Designing a minibinder against a Planctomycetota redox enzyme family protein

The target was an iron-containing redox enzyme family protein from a Planctomycetota bacterium, possibly just one domain of it.

Target sequence: MGVTASQIYNRSELTNADTILNQHFLKTLEDEARRHEVFDHPFLIRLSKGVFSEKGVRFAFIQFSKHVRIFTSCLSHLIGMAPDIRDRVVLFDNLNEELGGGQLSHSHYMLYLRMMGSMGISNEEIERTPMLTSMELLNDGLRQAVQRSFTSGLSWLGIGGELTIPNNFPYLAQGLRRTFAQLDMGFFEHHGEVDQGHSDDSNLLLAMQIKEHADRTLIRSEVLKSLFLRAAVWKEIDENAARM

The 93-residue starting binder: GAADLTDEEVELLDAMVTVNASPDGAPPGSRIGRLRKKAFEDLQKNPALIQKFLDYLDDSPENASLKRLLRAMRDDPEFRNGAADLVIAFYAD

Backbone model:
């Protein structure tokens, strides 16, 4: 699918001295990030083992919908912040896939809503359910990051976000299958192998953005903020779902 | 002081810094692509070459990035292997 960063950037650019140093920094940061609790969060593990009631699982997925709902808007803004046409092309490929390639019914958010409908959860119920405080903070943080700069926004969406999906989504899917007999699982069928490619592209785009040492410090800080808030979301969901 | 590099060593060093303006950016099978791959393979296997390159390069601002990379490769074997593996992968067929 589409154009990757390694295909669109000149190999000489990707292998010059500064870019090699930057790629190594990002790989090290990625390894550090993978050790964060968010990758195998206790909530996700408990969900996958069937610990929560049906009502608790419904609540959890209503809350998660609040983040899924804003993703393409944030990615669109990030593309508008991109300093180079090549960055826009790579990220547009991601956005186009998220939007169903121009077919609304195949957009990831519409697939998510169809899954919710198969759980007996209406769009009205989603809208009526208040967002948890941690989810509000995560969503506001992401919106601010993509407005702050291309580098900040990409840090939140890449290593600080999309990197977690291959780990998190199997837990989510398993929890649903244990709780409900028949579901429309189209949302999860799209997310497997595609998301690893998007994270790899994000790393290469970030490597091209690092011009001085302060940029590395900024990127690490932004990644850690995003992971912290995502972990806080899972924790608050766990606490609320467990009471249901 | 200045270190003497062989003609082959100068060619490898030049390949590490050469900017190829072609749309493909020195593809794996090209002369520059093969030389850049070989340079990183040789630096990975022969740390003495790293110091030789460092001694040859003056301290001008245009060499600063390359000298930072070479010092990191000299001083940290894990980084050296990782950096070389990254470049080699970009030029693998």
């Amino acid at each position: 699918m589409g154009v990757t960063a390694s295909q669109i950037y000149n190999r000489s650019e990707l292998t010059n001295a500064d870019t090699i140093l930057n790629q190594h920094f990002l790989k090290t940061l990625e390894d550090e990030a993978r050790r964060h609790e968010v990758f195998d969060h206790p909530f996700l593990i408990r969900l996958s083992k069937g610990v929560f009631s049906e009502k608790g699982v419904r609540f959890a997925f209503i809350q998660f919908s609040k983040h899924v709902r804003i993703f393409t808007s944030c990615l669109s803004h990030l593309i508008g912040m991109a300093p180079d046409i090549r960055d826009r092309v790579v990220l547009f490929d991601n956005l186009n896939e998220e939007l169903g390639g121009g077919q609304l019914s195949h957009s990831h958010y519409m697939l998510y809503l169809r899954m919710m409908g198969s759980m007996g959860i209406s769009n009205e119920e989603i809208e009526r359910t208040p967002m948890l405080t941690s989810m509000e903070l995560l969503n506001d943080g992401l919106r601010q990051a993509v407005q702050r700069s291309f580098t900040s926004g990409l840090s939140w969406l890449g290593i600080g976000g999309e990197l977690t999906i291959p780990n998190n989504f199997p837990y989510l899917a398993q929890g649903l299958r244990r709780t409900f007999a028949q579901l429309d699982m189209g949302f999860f069928e799209h997310h497997g192998e595609v998301d690893q490619g998007h994270s790899d592209d994000s790393n290469l785009l970030l490597a091209m953005q690092i011009k001085e040492h302060a940029d590395r410090t900024l990127i690490r800080s932004e990644v850690l903020k995003s992971l912290f808030l995502r972990a806080a979301v899972w924790k608050e969901i766990d606490e609320n779902a467990a009471r249901m | 002081g200045a270190a003497d590099l062989t003609d082959e060593e100068v060619e490898l060093l030049d390949a590490m810094v050469t900017v190829n303006a072609s749309p493909d950016g020195a593809p794996p099978g090209s002369r520059i692509g093969r030389l850049r791959k070989k340079a990183f393979e040789d630096l990975q296997k022969n740390p003495a070459l790293i110091q030789k390159f460092l001694d040859y390069l003056d301290d001008s601002p245009e060499n600063a990035s390359l000298k930072r990379l070479l010092r990191a490769m000299r001083d940290d074997p894990e980084f050296r292997n990782g950096a070389a593996d990254l470049v080699i992968a970009f030029y693998a067929d």

The site lay near the target's N-terminus, from Ser6 to Lys27, and was helical apart from loop residues Asn10 and Asn16. Nothing was measured in a lab: the structures were modelled, and each effect was judged from the predicted interface. Every design was built on, and compared with, the best one so far, called the working design.

The first replacement, R68Q, came out behind in the prediction. Arg68, on binder helix 4, had formed a salt bridge with the target's Asp18. Neutral glutamine rested against Leu21 instead, apparently a poor trade for the charge pair.

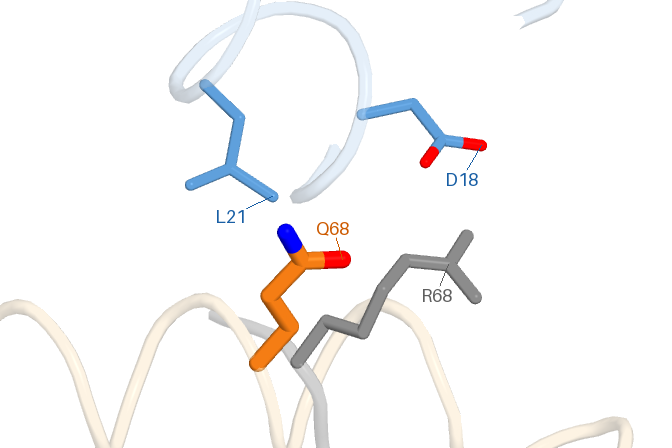
R68Q near the target's Asp18 and Leu21, with the old side chain gray, the new one orange and target residues blue. Throughout, dashed lines are the polar contacts of just the one model drawn; the text counts only contacts that most of the models share.

R68A also ranked lower. Alanine has neither the charge nor the reach to pair with Asp18, and the binder could no longer be placed reliably. Arg68 stayed.

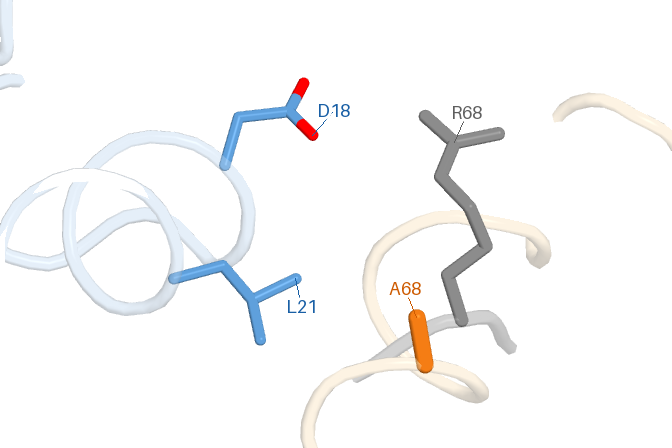
R68A with the target's Asp18 and Leu21.

With F79Y, predicted affinity was much lower. Phe79, on binder helix 5, had lain against the target's Leu21 and His24. The variant's pose was uncertain, but there may have been no room for an added hydroxyl, or no partner for it.

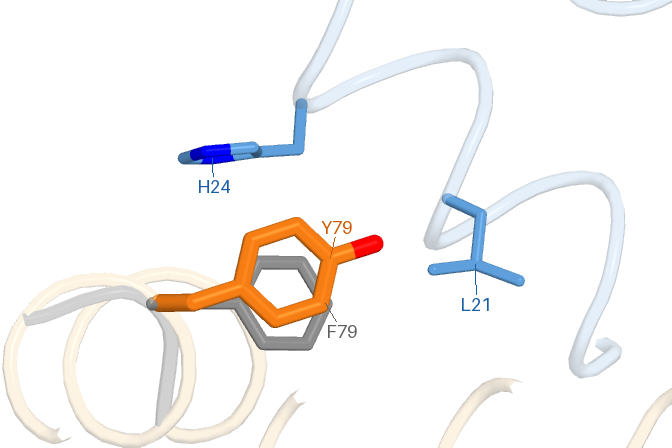
F79Y laid onto the earlier pose, beside the target's Leu21 and His24.

The combination S22Q, R36E and Y91A was strongly disfavored by the calculation. Binder Ser22 had made a backbone hydrogen bond to the target's Asn10, while Arg36 and Tyr91 had hydrogen-bonded to Thr15, with the tyrosine ring also covering Arg11 and Thr15. No dependable pose emerged, and the blame could not be divided.

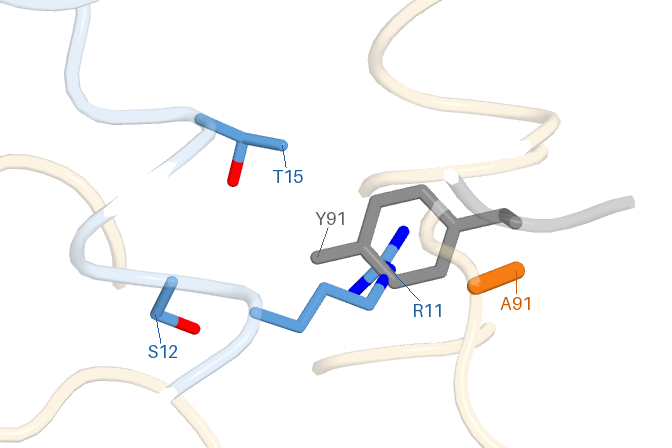
Y91A with the target's Arg11, Ser12 and Thr15.

R36L, on binder helix 2, left the ranking about level. Leucine only grazed the target's Thr15, where arginine had hydrogen-bonded, suggesting that this bond was dispensable. New binder contacts with Ser12 and Ala17 may have compensated. The working design did not change.

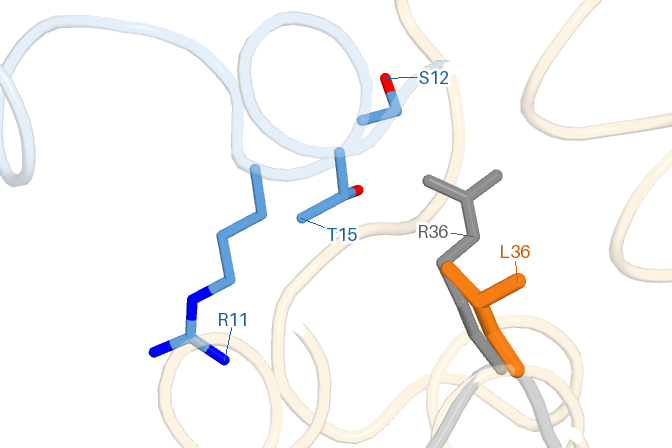
R36L with the target's Arg11, Ser12 and Thr15.

A72Q, on helix 4, was expected to hurt. Glutamine packed against the target's Leu21, which alanine had hardly reached, but binder Ser65 and Tyr91 lost hydrogen bonds to Asp18 and Thr15. Other contacts appeared, so the longer side chain may have shifted the fit unhelpfully.

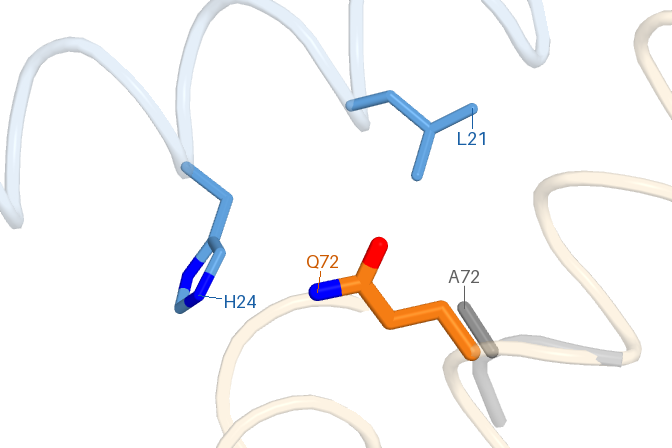
A72Q with the target's Leu21 and His24.

S65T, R68Y and L69A together came out far behind in the prediction, without a trustworthy pose. Binder Ser65 and Arg68 had held the target's Asp18, and Leu69 had covered Ala17, Ile20 and Leu21. Disturbing both the polar and hydrophobic contacts of helix 4 was probably too much.

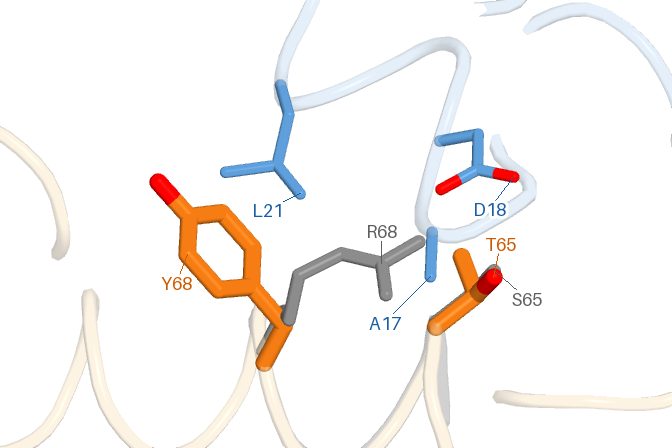
R68Y and S65T laid onto the earlier pose, near the target's Ala17, Asp18 and Leu21.

G1D, I32G and G82F together ranked much higher and became the working design. Binder positions 1 and 32 had no consistent target contact before or after. On helix 5, however, Phe82 spread across the target's Gln23, His24 and Lys27, which glycine had left uncovered. A flat ring suits histidine and the carbon stretches of long polar side chains, making Phe82 the likeliest contributor, though this design did not isolate it.

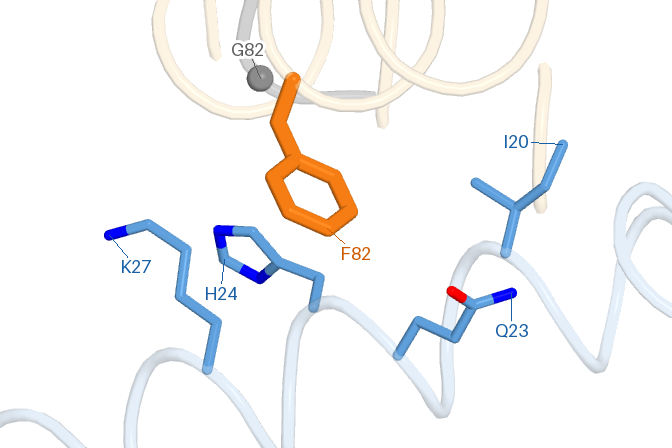
G82F with the target's Ile20, Gln23, His24 and Lys27.

For P23M, D24L and L86S, predicted affinity was lower. In the binder's loop, Met23 lacked the backbone hydrogen bond that Pro23 had made to the target's Asn10, and Leu24 lost Asp24's faint contact there. Ser86 gave up leucine's packing against Ile20 and Gln23.

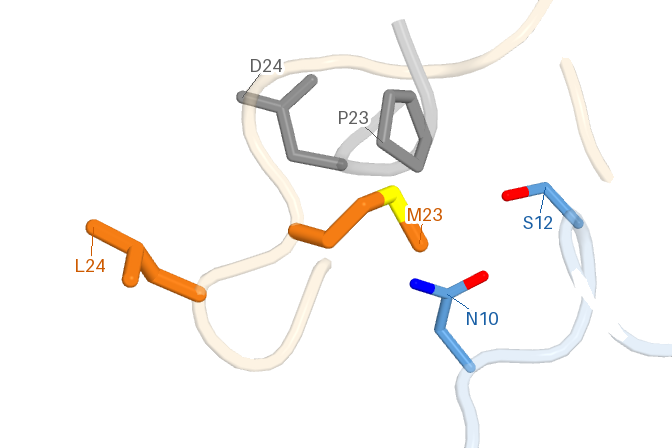
P23M and D24L near the target's Asn10 and Ser12, with the old binder laid onto the new pose.

L86S alone was also disfavored by the calculation. Again the helix 5 contact with the target's Ile20 and Gln23 disappeared, presumably because serine was too short and polar to cover that surface. Leu86 was retained.

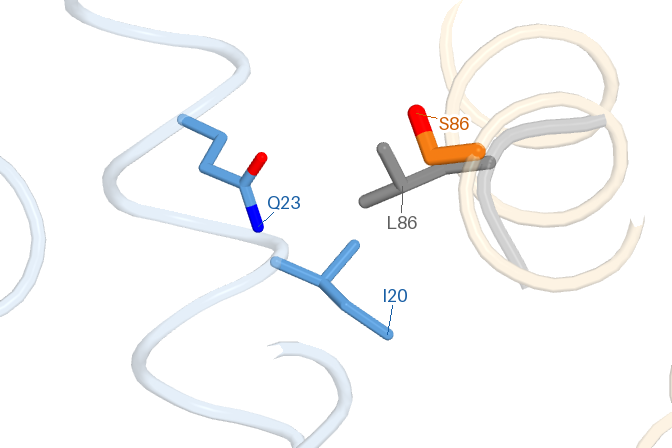
L86S with the target's Ile20 and Gln23.

F79I came out ahead in the prediction and joined the working design. Phenylalanine had by then touched the target's Ile20, Leu21 and His24, whereas isoleucine kept only His24. Meanwhile binder Leu69 regained Leu21, and Asn20 and Arg36 made hydrogen bonds to Ala17 and Thr15. A compact hydrophobic residue may have let its neighbors settle better, which would also fit the result with bulkier tyrosine.

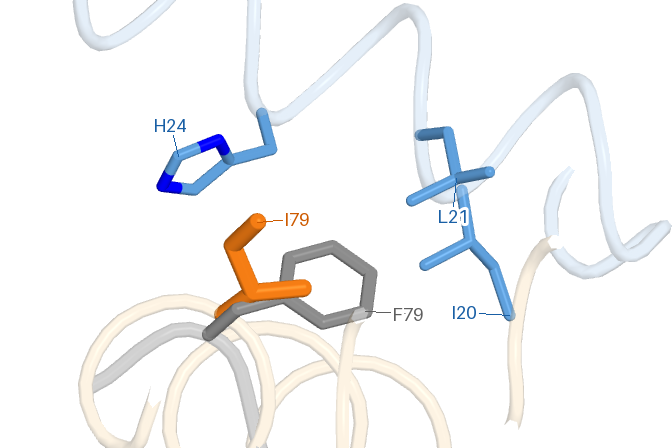
F79I with the target's Ile20, Leu21 and His24.

P23S, R36T and F82N were expected to hurt considerably. Binder Ser23 gained a backbone hydrogen bond to the target's Asn10, but Thr36 lost arginine's hold on Thr15. Asn82 hydrogen-bonded to His24 and still touched Lys27, yet left Gln23. The new polar contacts seemingly did not repay the losses.

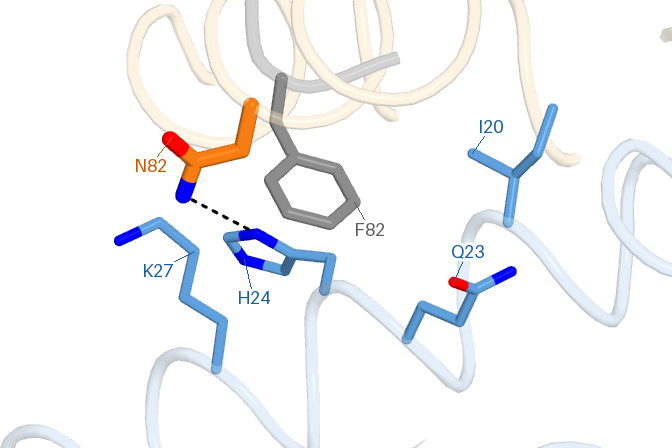
F82N with the target's Ile20, Gln23, His24 and Lys27.

F82L on its own ranked far lower. Leucine reached the target's His24 but neither Gln23 nor Lys27, and binder Tyr91 stopped packing against Thr15. Hydrophobicity alone was evidently not enough at position 82, where the ring's breadth probably mattered.

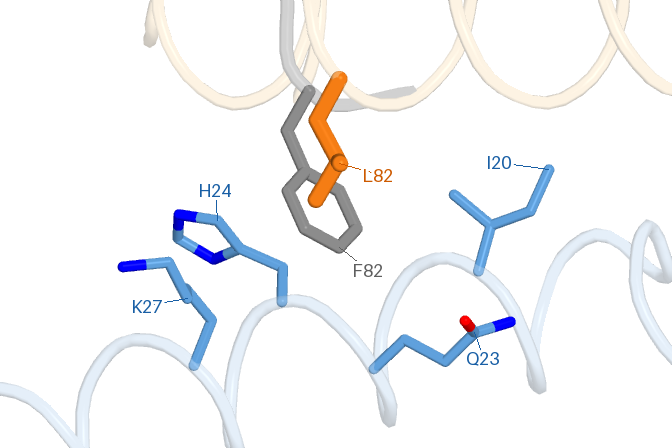
F82L with the target's Ile20, Gln23, His24 and Lys27.

R36L, E62K and E78D were favored by the calculation, and all were carried into the working design. Leu36 gave up arginine's hydrogen bonds to the target's Thr15, and position 62 stayed clear of the interface. On helix 5, Asp78 hydrogen-bonded to His24, which the longer glutamate had only brushed. Binder Asn20 and Asp24 also gained hydrogen bonds to Asn16 and Asn10. Since R36L had earlier been neutral, Asp78 was a plausible but unproven source of the gain.

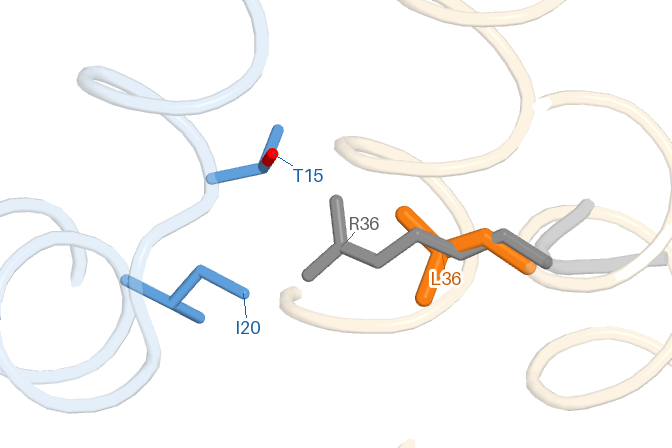
R36L with the target's Thr15 and Ile20.

Predicted affinity fell sharply with L69F, D78A and Y91W. Phe69 touched the same target residues as leucine, while Ala78 lost the hydrogen bond to His24. Trp91 kept Arg11 and the bond to Thr15, but its packing moved from Thr15 to Ser12. Binder Asn20 also let go of Asn16. Either lost bonds or crowding by larger rings could have been responsible.

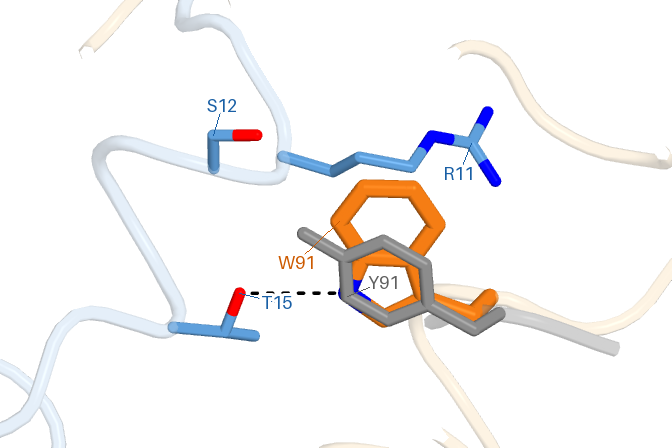
Y91W with the target's Arg11, Ser12 and Thr15.

S65A, L66M and F82L came out well behind in the prediction. Binder positions 65 and 66 stayed in marginal contact around the target's Ala17, while Leu82 again covered only His24. Given its effect alone, F82L could account for much of the drop.

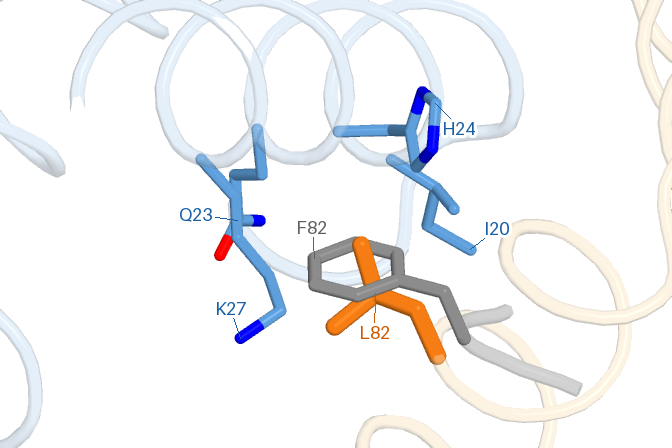
F82L with the target's Ile20, Gln23, His24 and Lys27.

R68E, D78I and I79D ranked much lower. Glu68 lost the salt bridge, bringing a like charge near the target's Asp18, and lay against Leu21. Ile78 lost contact with His24. Asp79 supplied a hydrogen bond to that histidine, but put a charge where a hydrophobic residue had served. These effects could not be separated.

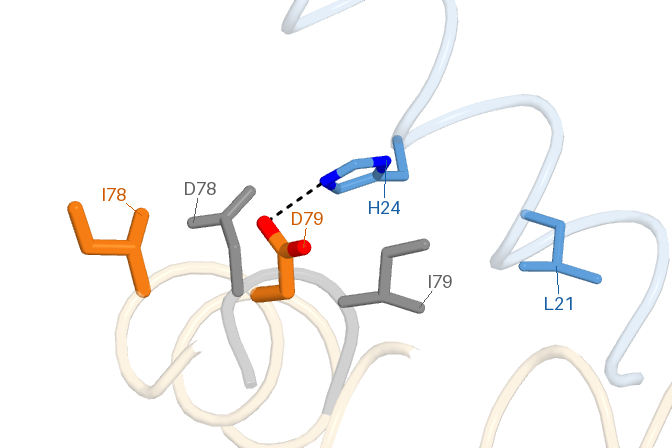
I79D and D78I with the target's Leu21 and His24.

The best design overall carried G1D, I32G, R36L, E62K, E78D, F79I and G82F. It ranked far above the start, with a confidently predicted interface.

Its sequence: DAADLTDEEVELLDAMVTVNASPDGAPPGSRGGRLLKKAFEDLQKNPALIQKFLDYLDDSPKNASLKRLLRAMRDDPDIRNFAADLVIAFYAD

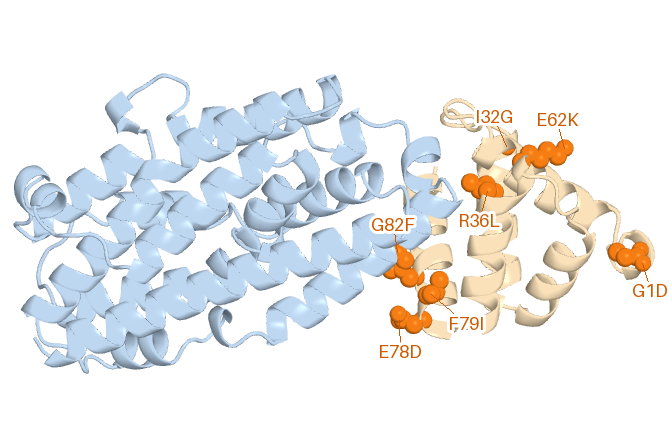
The final complex, with the target pale blue, the binder pale orange and side chains that differ from the start as orange spheres.

The predictions favored a broad aromatic ring at binder position 82 across the target's Gln23, His24 and Lys27, compact hydrophobic isoleucine at 79 against His24, leucine at 86 against Gln23, and arginine at 68 paired with Asp18. Other features of the favored interface were not tested singly. Asp78 hydrogen-bonded to His24, Leu69 covered Ala17, Ile20 and Leu21, and Val87, Phe90 and Tyr91 gathered around Thr15. Asp93 paired with Arg11, while Asn20 and the following loop hydrogen-bonded to Asn10, Arg11, Ser12, Asn16 and Ala17, largely through backbone atoms. Position 36 tolerated leucine. The calculations argued against removing the positive charge at 68, shrinking 82, or using serine at 86, tyrosine at 79 or glutamine at 72.